Q: A tryptophan on a target strand lies against the first helix of this 81-residue minibinder. The target is the NTF2 domain of human nuclear RNA export factor 3.

Target sequence: LVLQFLQQYYLIYDSGDRQGLLSAYHDEACFSLSIPFNPEDSAPSSFCKFFKDSRNIKILKDPYLRGELLKHTKLDIVDSLSALPKTQHDLSSFLVDMWYQTEWMLCFSVNGVFKEVEGQSQGSVLAFTRTFIATPGSSSSLCIVNDKLFV

Starting binder: QELIAEQIERLVDIFEEDPSEFALRLYFRHIRDEETLEDYRDQTREAIRREPDPFRREALRVILKAVEERLREVRRERRRQ

Structure prediction before any mutation:
């Protein structure tokens, strides 16, 4: 179930039109993006410009700003995802850790890599960690309730 | 029991900025065993005492609320038979 979900999700995510992900998110869903500050990272990436949208807790001291960076509606979530750089994920690299599974909920984390496919950073390989909380849908689908992306 | 502590830490990592009561209700919904819920409650209380970060502590408090709510539900269901 999880592997099929990831295959379908990233097929759409990497397609260049992320609006197709709208139906994957629950009405109560939340999304957050974290891009760590690493002064030793000399490789530029398309994600550098999204640092101000990061919810890195150690950097953020303002509770209002932290609340503003959390995306709450599925329309806002998909718009935020659509604004992120174009990618090609290497599904064979994925390490999936399903750490909670019930009839109402699956909680799993994905560690893997993807390639940037546009801009000056084209061809760069980046590591990511993503944690999904999802509820099973009526037709063997998953509906995302929480999505935390760490690049 | 070590598994429960690991699960609590994963929940805190996810919910430290904005705990979702909806997701936490779903998380505990399958647990009917009173002793398991009491173990979650006790380990969450201990985690609150040890947690130095105020945002992680607040997430732990919302987790505790969800556990206590579920424990009350299970106890009510037992009385009804």
């Amino acid at each position: 179930l999880v592997l099929q979900f990831l295959q379908q999700y990233y097929l759409i995510y990497d397609s260049g039109d992320r609006q197709g992900l709208l139906s994957a998110y629950h009405d109560e869903a939340c999304f957050s993006l974290s891009i760590p500050f690493n002064p030793e990272d000399s490789a530029p990436s398309s994600f550098c410009k999204f640092f101000k949208d990061s919810r890195n807790i150690k950097i953020l001291k303002d509770p209002y700003l932290r609340g503003e960076l959390l995306k709450h509606t599925k329309l806002d979530i998909v718009d935020s995802l659509s604004a992120l750089p174009k990618t090609q994920h290497d599904l064979s690299s994925f390490l999936v850790d399903m750490w909670y599974q019930t009839e109402w909920m699956l909680c799993f984390s994905v560690n893997g890599v993807f390639k940037e496919v546009e801009g000056q950073s084209q061809g760069s390989v980046l590591a990511f960690t993503r944690t999904f909380i999802a509820t099973p849908g009526s037709s063997s689908s998953l509906c995302i309730v929480n999505d935390k992306l760490f690049v | 029991q070590e598994l429960i502590a690991e699960q609590i830490e994963r929940l805190v990592d996810i919910f430290e900025e904005d705990p979702s009561e909806f997701a936490l209700r779903l998380y505990f919904r399958h647990i009917r065993d009173e002793e398991t819920l009491e173990d979650y409650r006790d380990q969450t209380r201990e985690a609150i005492r040890r947690e130095p970060d105020p945002f992680r502590r607040e997430a732990l408090r919302v987790i505790l609320k969800a556990v206590e709510e579920r424990l009350r539900e299970v106890r009510r269901e037992r009385r009804r038979q």

How is each mutant judged?

A: Structures and binding changes alike come from computation, with nothing measured at the bench. Every substitution is in the binder, and each mutant is compared with the template, the best design so far.

Q: Does p.Leu26Ala bind more tightly or more loosely than the template?

A: More loosely, by prediction. Leu26, in the binder's second helix, rests against target Met105. Alanine offers less hydrophobic surface, but the mutant cannot be placed reliably, so the cause is uncertain.

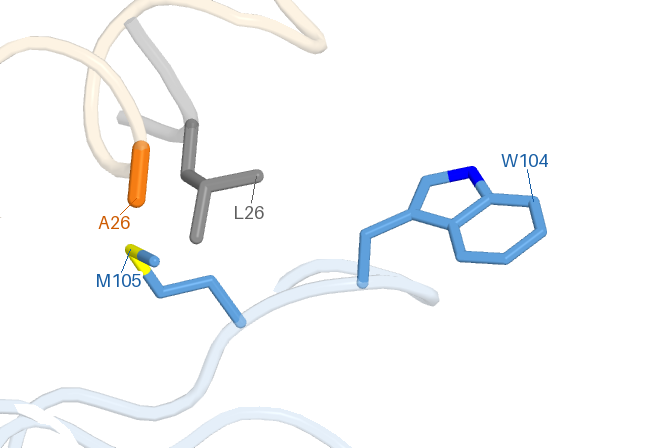
The p.Leu26Ala site, with the old side chain gray, the new one orange, and target Trp104 and Met105 blue. Here and below, any dashes link polar atoms that lie close in one sampled model; some don't hold up in repeat predictions, and the text doesn't count them.

Q: How does p.Arg10Ile look?

A: Unremarkable, with predicted binding about unchanged. Arg10, in the first helix, forms a salt bridge with target Asp97 and lies against Trp99. Isoleucine keeps neither contact, but the binder shifts, and new polar contacts from its Glu17 and Asp18 may compensate. The template stays.

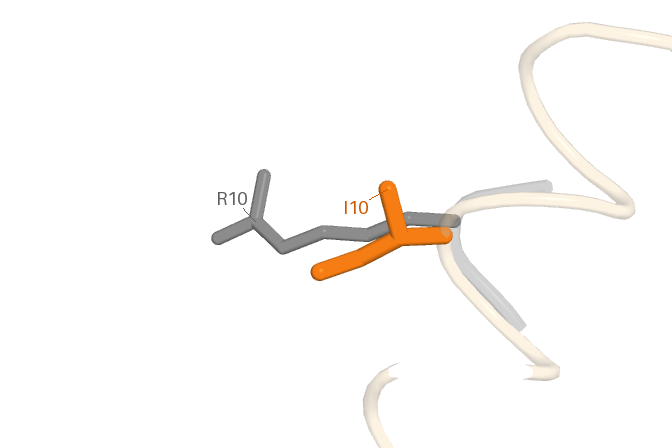
The p.Arg10Ile site, with the old binder overlaid on the new pose.

Q: How does the mutant with p.Ile14Gln, p.His30Val and p.Phe55Gln compare?

A: It closely matches the template in predicted affinity and is not kept. Gln14 trades packing on target Trp99 for a hydrogen bond to Asn146, Val30 loses target Trp104, and Gln55 adds a hydrogen bond to target Arg66. Polar gains may offset lost packing.

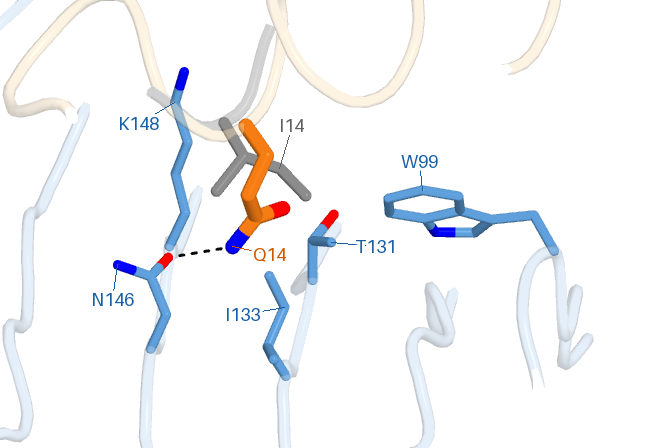
The p.Ile14Gln site among target Trp99, Thr131, Ile133, Asn146 and Lys148.

Q: What would you expect from p.Glu21Ser, p.Phe22Leu and p.Phe55Glu together?

A: Expect roughly unchanged binding, though the mutant's placement is unreliable. In the template, which stays, Glu21 has no regular partner, Phe22 meets target His26, Glu28 and Val145, and Phe55 meets target Arg66. What their replacements touch is unknown.

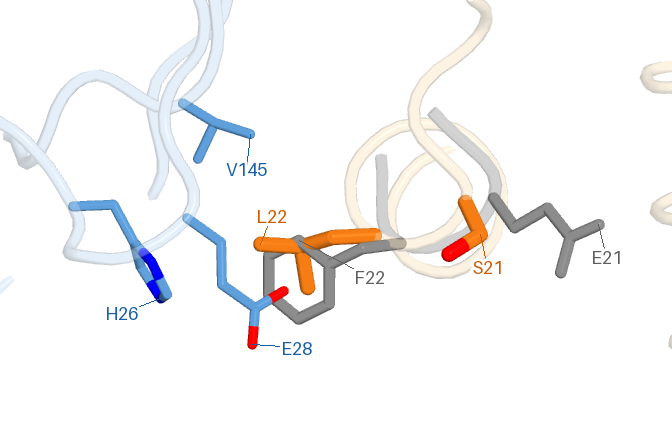
The p.Phe22Leu and p.Glu21Ser sites with target His26, Glu28 and Val145.

Q: What is the verdict on p.Tyr27Leu?

A: Favourable; predicted binding goes up. Like tyrosine, this second-helix leucine packs against target Tyr100 and Met105 while its backbone hydrogen-bonds to Tyr100. Binder Gln7 now reaches target Tyr100, and binder Leu26 target Val145, suggesting that a smaller hydrophobic side chain lets the helices settle better. This becomes the template.

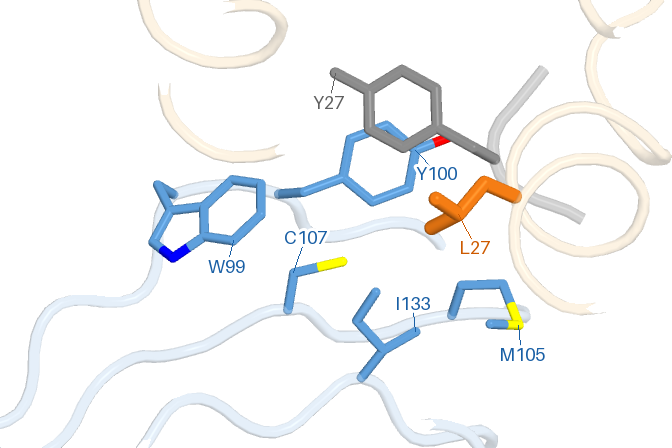
The p.Tyr27Leu site among target Trp99, Tyr100, Met105, Cys107 and Ile133.

Q: Does p.Arg10Tyr improve binding, or is it a liability?

A: It is a severe predicted liability. Arginine's pairing with target Asp97 goes, and no dependable arrangement emerges. Since isoleucine is tolerated here, the rigid ring may matter more than the lost charge.

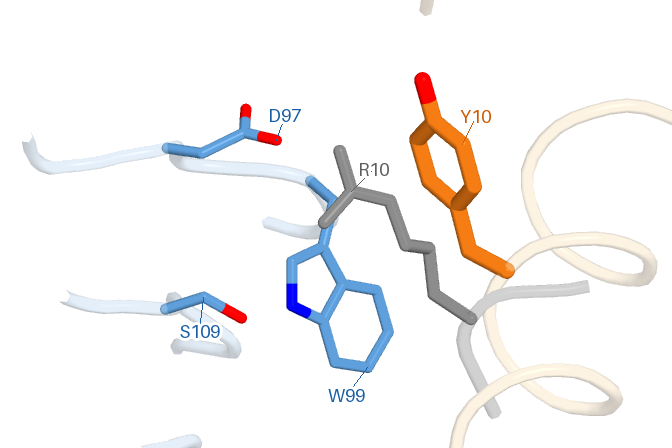
The p.Arg10Tyr site with target Asp97, Trp99 and Ser109.

Q: Is binding tighter or looser with p.Glu16Leu?

A: Looser, as modelled. Both side chains touch target Ile57 from the loop after the first helix, so the local contact does not explain it. Farther away, binder Gln7 loses its packing against target Trp99 and Tyr100, which may contribute.

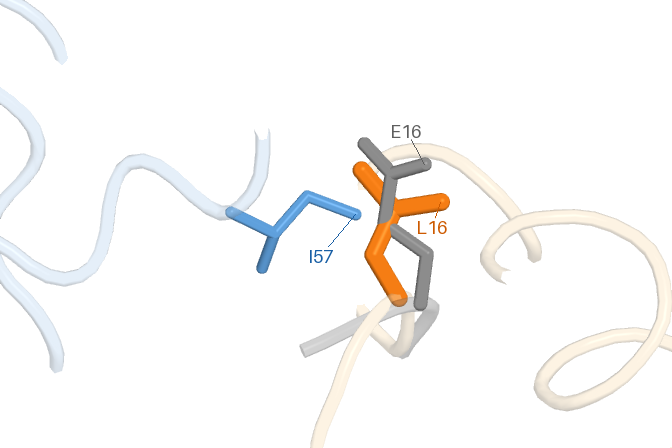
The p.Glu16Leu site beside target Ile57.

Q: How does p.Ser20Asn look?

A: Promising: predicted binding improves. Serine in this binder loop only grazes target Cys30 and Asn146, whereas asparagine packs against Cys30 and hydrogen-bonds to Asn146. The longer amide plausibly spans a gap that the hydroxyl cannot. Asn20 joins Leu27 in the template.

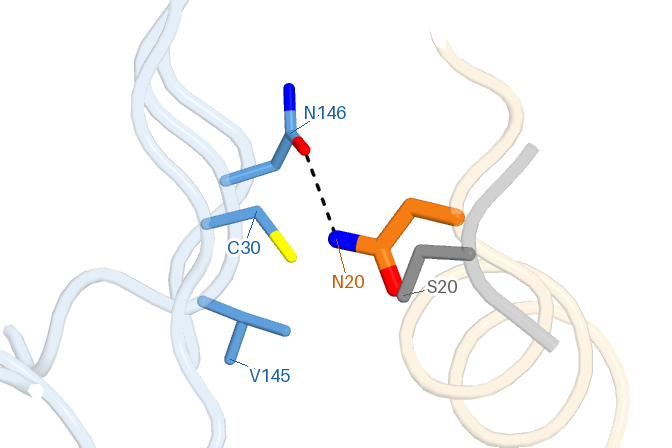
The p.Ser20Asn site with target Cys30, Val145 and Asn146.

Q: How do p.Gln7Trp, p.Arg10Trp and p.Asp18His together compare with that template?

A: They fall short in predicted affinity. Trp7 loses glutamine's hydrogen bond to the backbone of target Trp99, while Trp10 and His18 give up salt bridges to target Asp97 and Arg55. The binder also shifts. Rings seem poor replacements for these polar contacts, though no single substitution can be blamed.

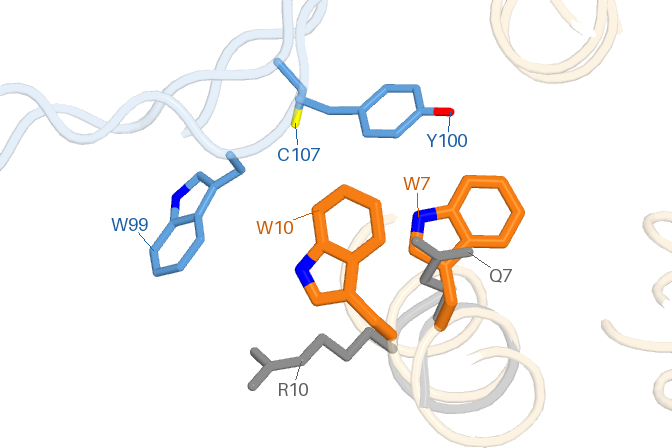
The p.Arg10Trp and p.Gln7Trp sites near target Trp99, Tyr100 and Cys107, with the old binder overlaid on the new pose.

Q: What should I expect from p.Phe28Ile?

A: Expect much the same binding. Phe28, in the second helix, only brushes target Tyr100, and isoleucine finds no lasting partner, so there seems little to lose. The template stays.

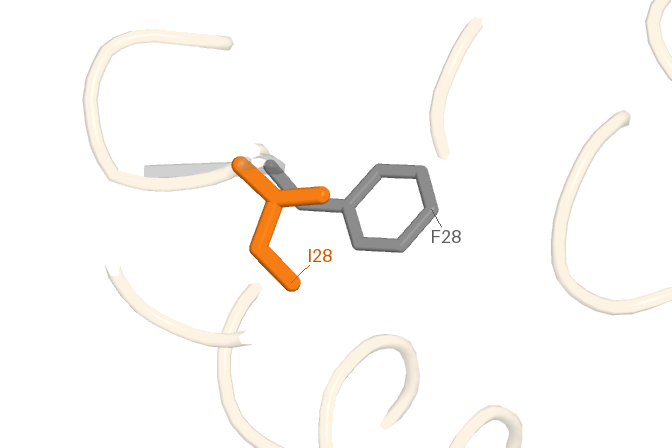
A close view of p.Phe28Ile.

Q: What verdict does p.Phe22His get?

A: Unfavourable; computed binding goes down. Histidine gains a hydrogen bond to target Glu28 but loses phenylalanine's packing against target His26 and Val145. This patch appears to prefer hydrophobic coverage to an extra polar contact.

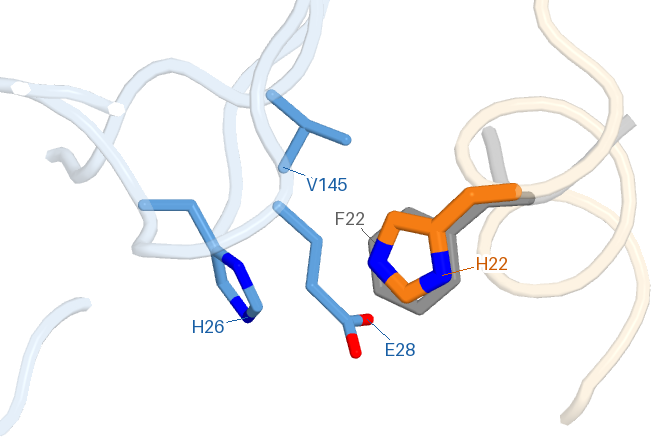
The p.Phe22His site facing target His26, Glu28 and Val145.

Q: Is p.Gln7Lys a help or a liability?

A: A liability, by prediction. Lysine still touches target Tyr100 but loses both the packing against Trp99 and the hydrogen bond to its backbone. An amide, able to donate and accept hydrogen bonds, probably suits that strand better than a charged amine.

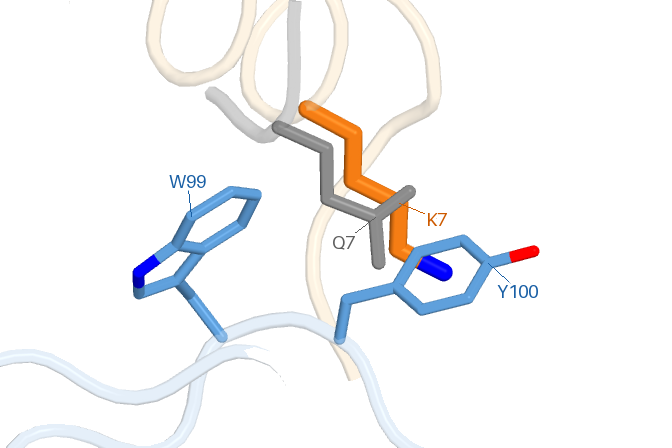
The p.Gln7Lys site beside target Trp99 and Tyr100.

Q: Does p.Asp18Asn tighten or loosen binding?

A: Neither; it is predicted to bind about as well. The neutral loop residue gives up a salt bridge to target Arg55 and a hydrogen bond to Ser32, bonding instead to target Asn146 and the Cys30 backbone. The trade looks even and is not kept.

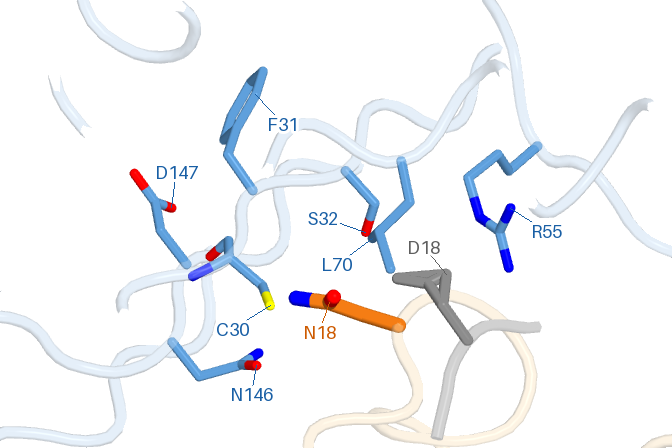
The p.Asp18Asn site among target Cys30, Ser32, Arg55, Leu70 and Asn146.

Q: How do p.Glu17Asp, p.Leu27Tyr and p.Phe55Asp look together?

A: Poor; modelled binding deteriorates. Asp17 gains a salt bridge to target Lys58, but Tyr27 lacks leucine's contacts with target Cys107 and Ile133, and Asp55 leaves target Ile57. The binder moves, detaching its Gln7 from target Trp99. Restoring tyrosine is a plausible cause, though it is not isolated here.

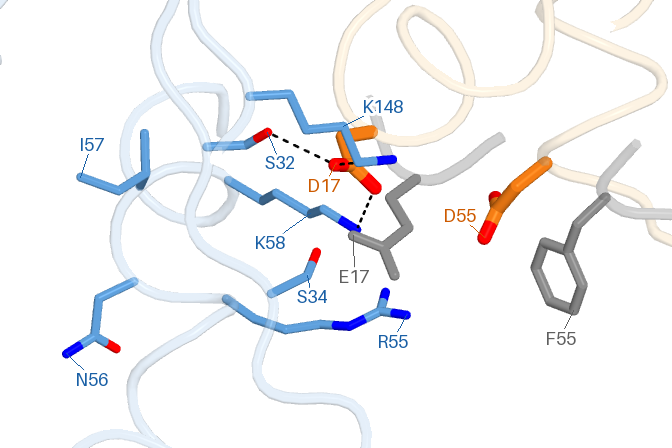
The p.Glu17Asp and p.Phe55Asp sites with target Ser32, Arg55, Ile57, Lys58 and Lys148.

Q: Where does the mutant with p.Arg10His, p.Phe15Trp and p.Phe22Gln stand?

A: Far short of the template in predicted affinity. Trp15 adds a hydrogen bond to target Asn146, but His10 loses the salt bridge to target Asp97, and Gln22 hardly reaches the patch that phenylalanine covers. The losses probably outweigh the gain, in unknown shares.

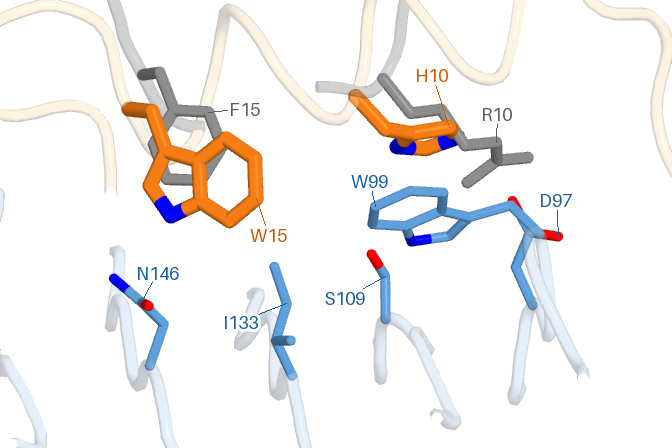
The p.Arg10His and p.Phe15Trp sites with target Asp97, Trp99, Ser109, Ile133 and Asn146.

Q: What would you expect from p.Glu2Arg, p.Ile14Ala and p.Leu26Ala together?

A: Expect stronger binding. Glu2, near the binder's amino terminus, has no stable partner, whereas arginine pairs with target Asp97 and lies against Trp99. Ala14 gives up most of isoleucine's packing against target Trp99, Thr131 and Ile133, while Ala26 still touches target Met105.

A positive charge beside the target's aspartate is an appealing explanation, especially as p.Leu26Ala alone fares worse in the starting binder, but the effects cannot be separated. All three enter the template.

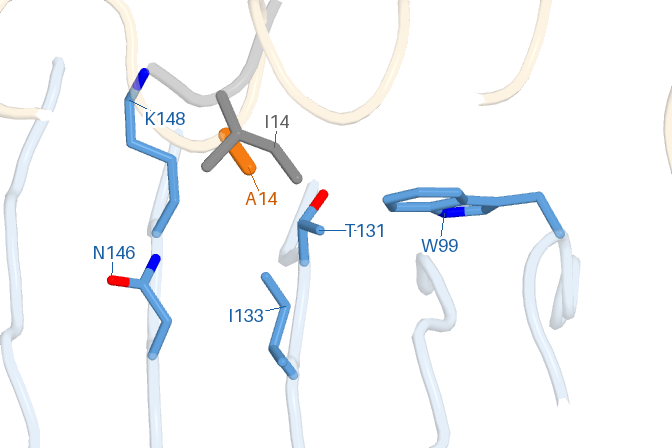
The p.Ile14Ala site among target Trp99, Thr131, Ile133, Asn146 and Lys148.

Q: What is the verdict on combining p.Glu17Gly, p.Asp18Ile and p.Phe22Glu?

A: Very unfavourable; predicted binding drops sharply. Ile18 adds contact with target Ile57, but Gly17 loses the salt bridge to target Arg55, Glu22 holds none of phenylalanine's contacts, and the binder shifts. Repulsion from target Glu28 and a floppier loop could both contribute.

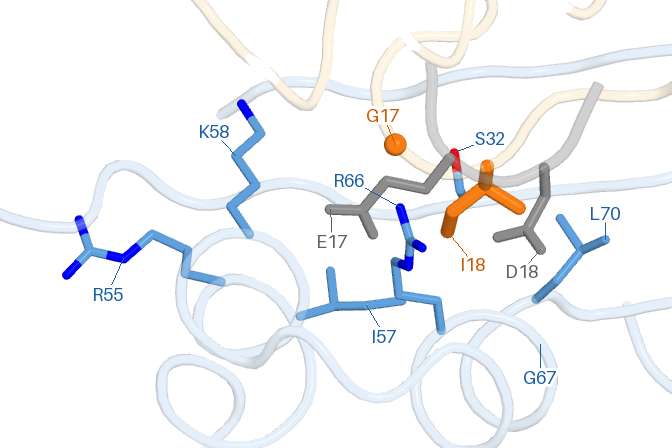
The p.Asp18Ile and p.Glu17Gly sites with target Arg55, Ile57, Lys58, Arg66 and Leu70.

Q: Does p.Phe55Asp alone help or hurt?

A: Neither; it is predicted to be neutral. In the fourth helix, phenylalanine now only skims target Arg66, while aspartate forms a salt bridge with it and touches target Ile57. The pairing may merely repay the cost of shedding water. The template stays.

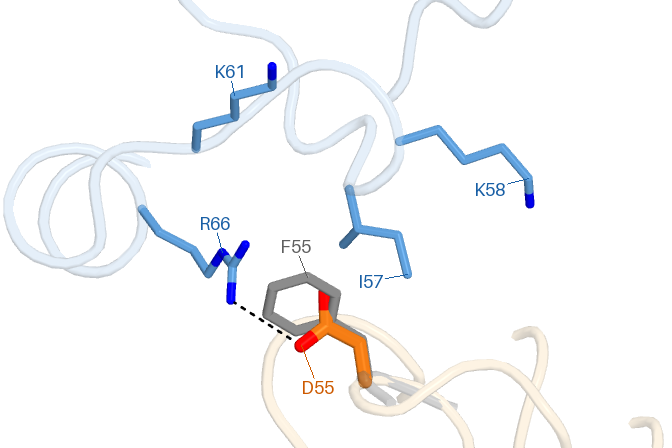
The p.Phe55Asp site with target Ile57, Lys58, Lys61 and Arg66.

Q: Does p.Leu11Phe bind more tightly or more loosely?

A: About equally, as modelled. This first-helix position keeps target Trp99 and adds Tyr100, but binder Asn20 loses its hydrogen bond to target Asn146, and binder Glu17 its salt bridge to target Arg55. These changes may cancel, and leucine stays.

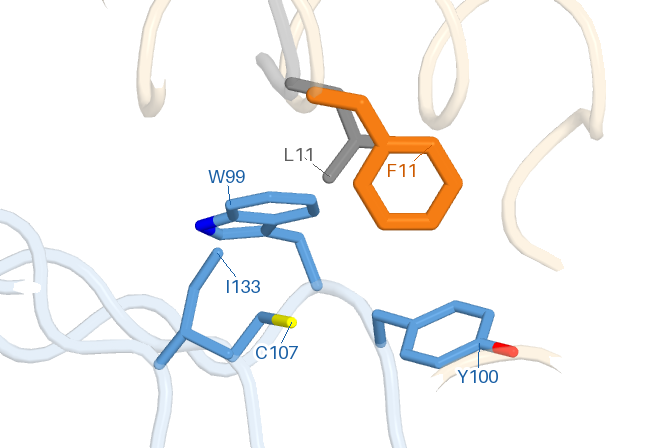
The p.Leu11Phe site among target Trp99, Tyr100, Cys107 and Ile133.

Q: Which design comes out best overall?

A: The one carrying p.Glu2Arg, p.Ile14Ala, p.Ser20Asn, p.Leu26Ala and p.Tyr27Leu. Its predicted binding is far better than the starting binder's, with moderate confidence in the interface.

Its sequence is: QRLIAEQIERLVDAFEEDPNEFALRALFRHIRDEETLEDYRDQTREAIRREPDPFRREALRVILKAVEERLREVRRERRRQ

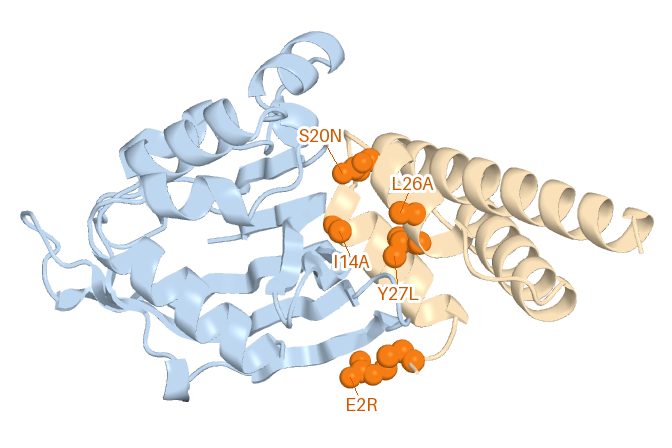
The whole final complex, with the target pale blue, the binder pale orange, and side chains that differ from the start as orange spheres.

Q: So what does this target want from a binder?

A: The predictions favour a binder gathered around target Trp99, with glutamine at binder position 7 bonding to its backbone, a hydrophobic residue at 11 against it, and arginines at 2 and 10 pairing with nearby target Asp97. The support for Arg2, like that for Ala14 and Ala26, comes only from a combined mutant.

The clearest individual preferences are leucine over tyrosine at binder position 27, against target Tyr100 and Met105, and asparagine over serine at 20, reaching target Cys30 and Asn146. Binder position 22 appears to need a hydrophobic side chain such as phenylalanine over target His26 and Val145, while positions 28 and 55 look tolerant.

The predictions argue against lysine at binder position 7, leucine at 16, aromatic rings at 10 and polar or charged residues at 22, the last two partly on the evidence of combined mutants.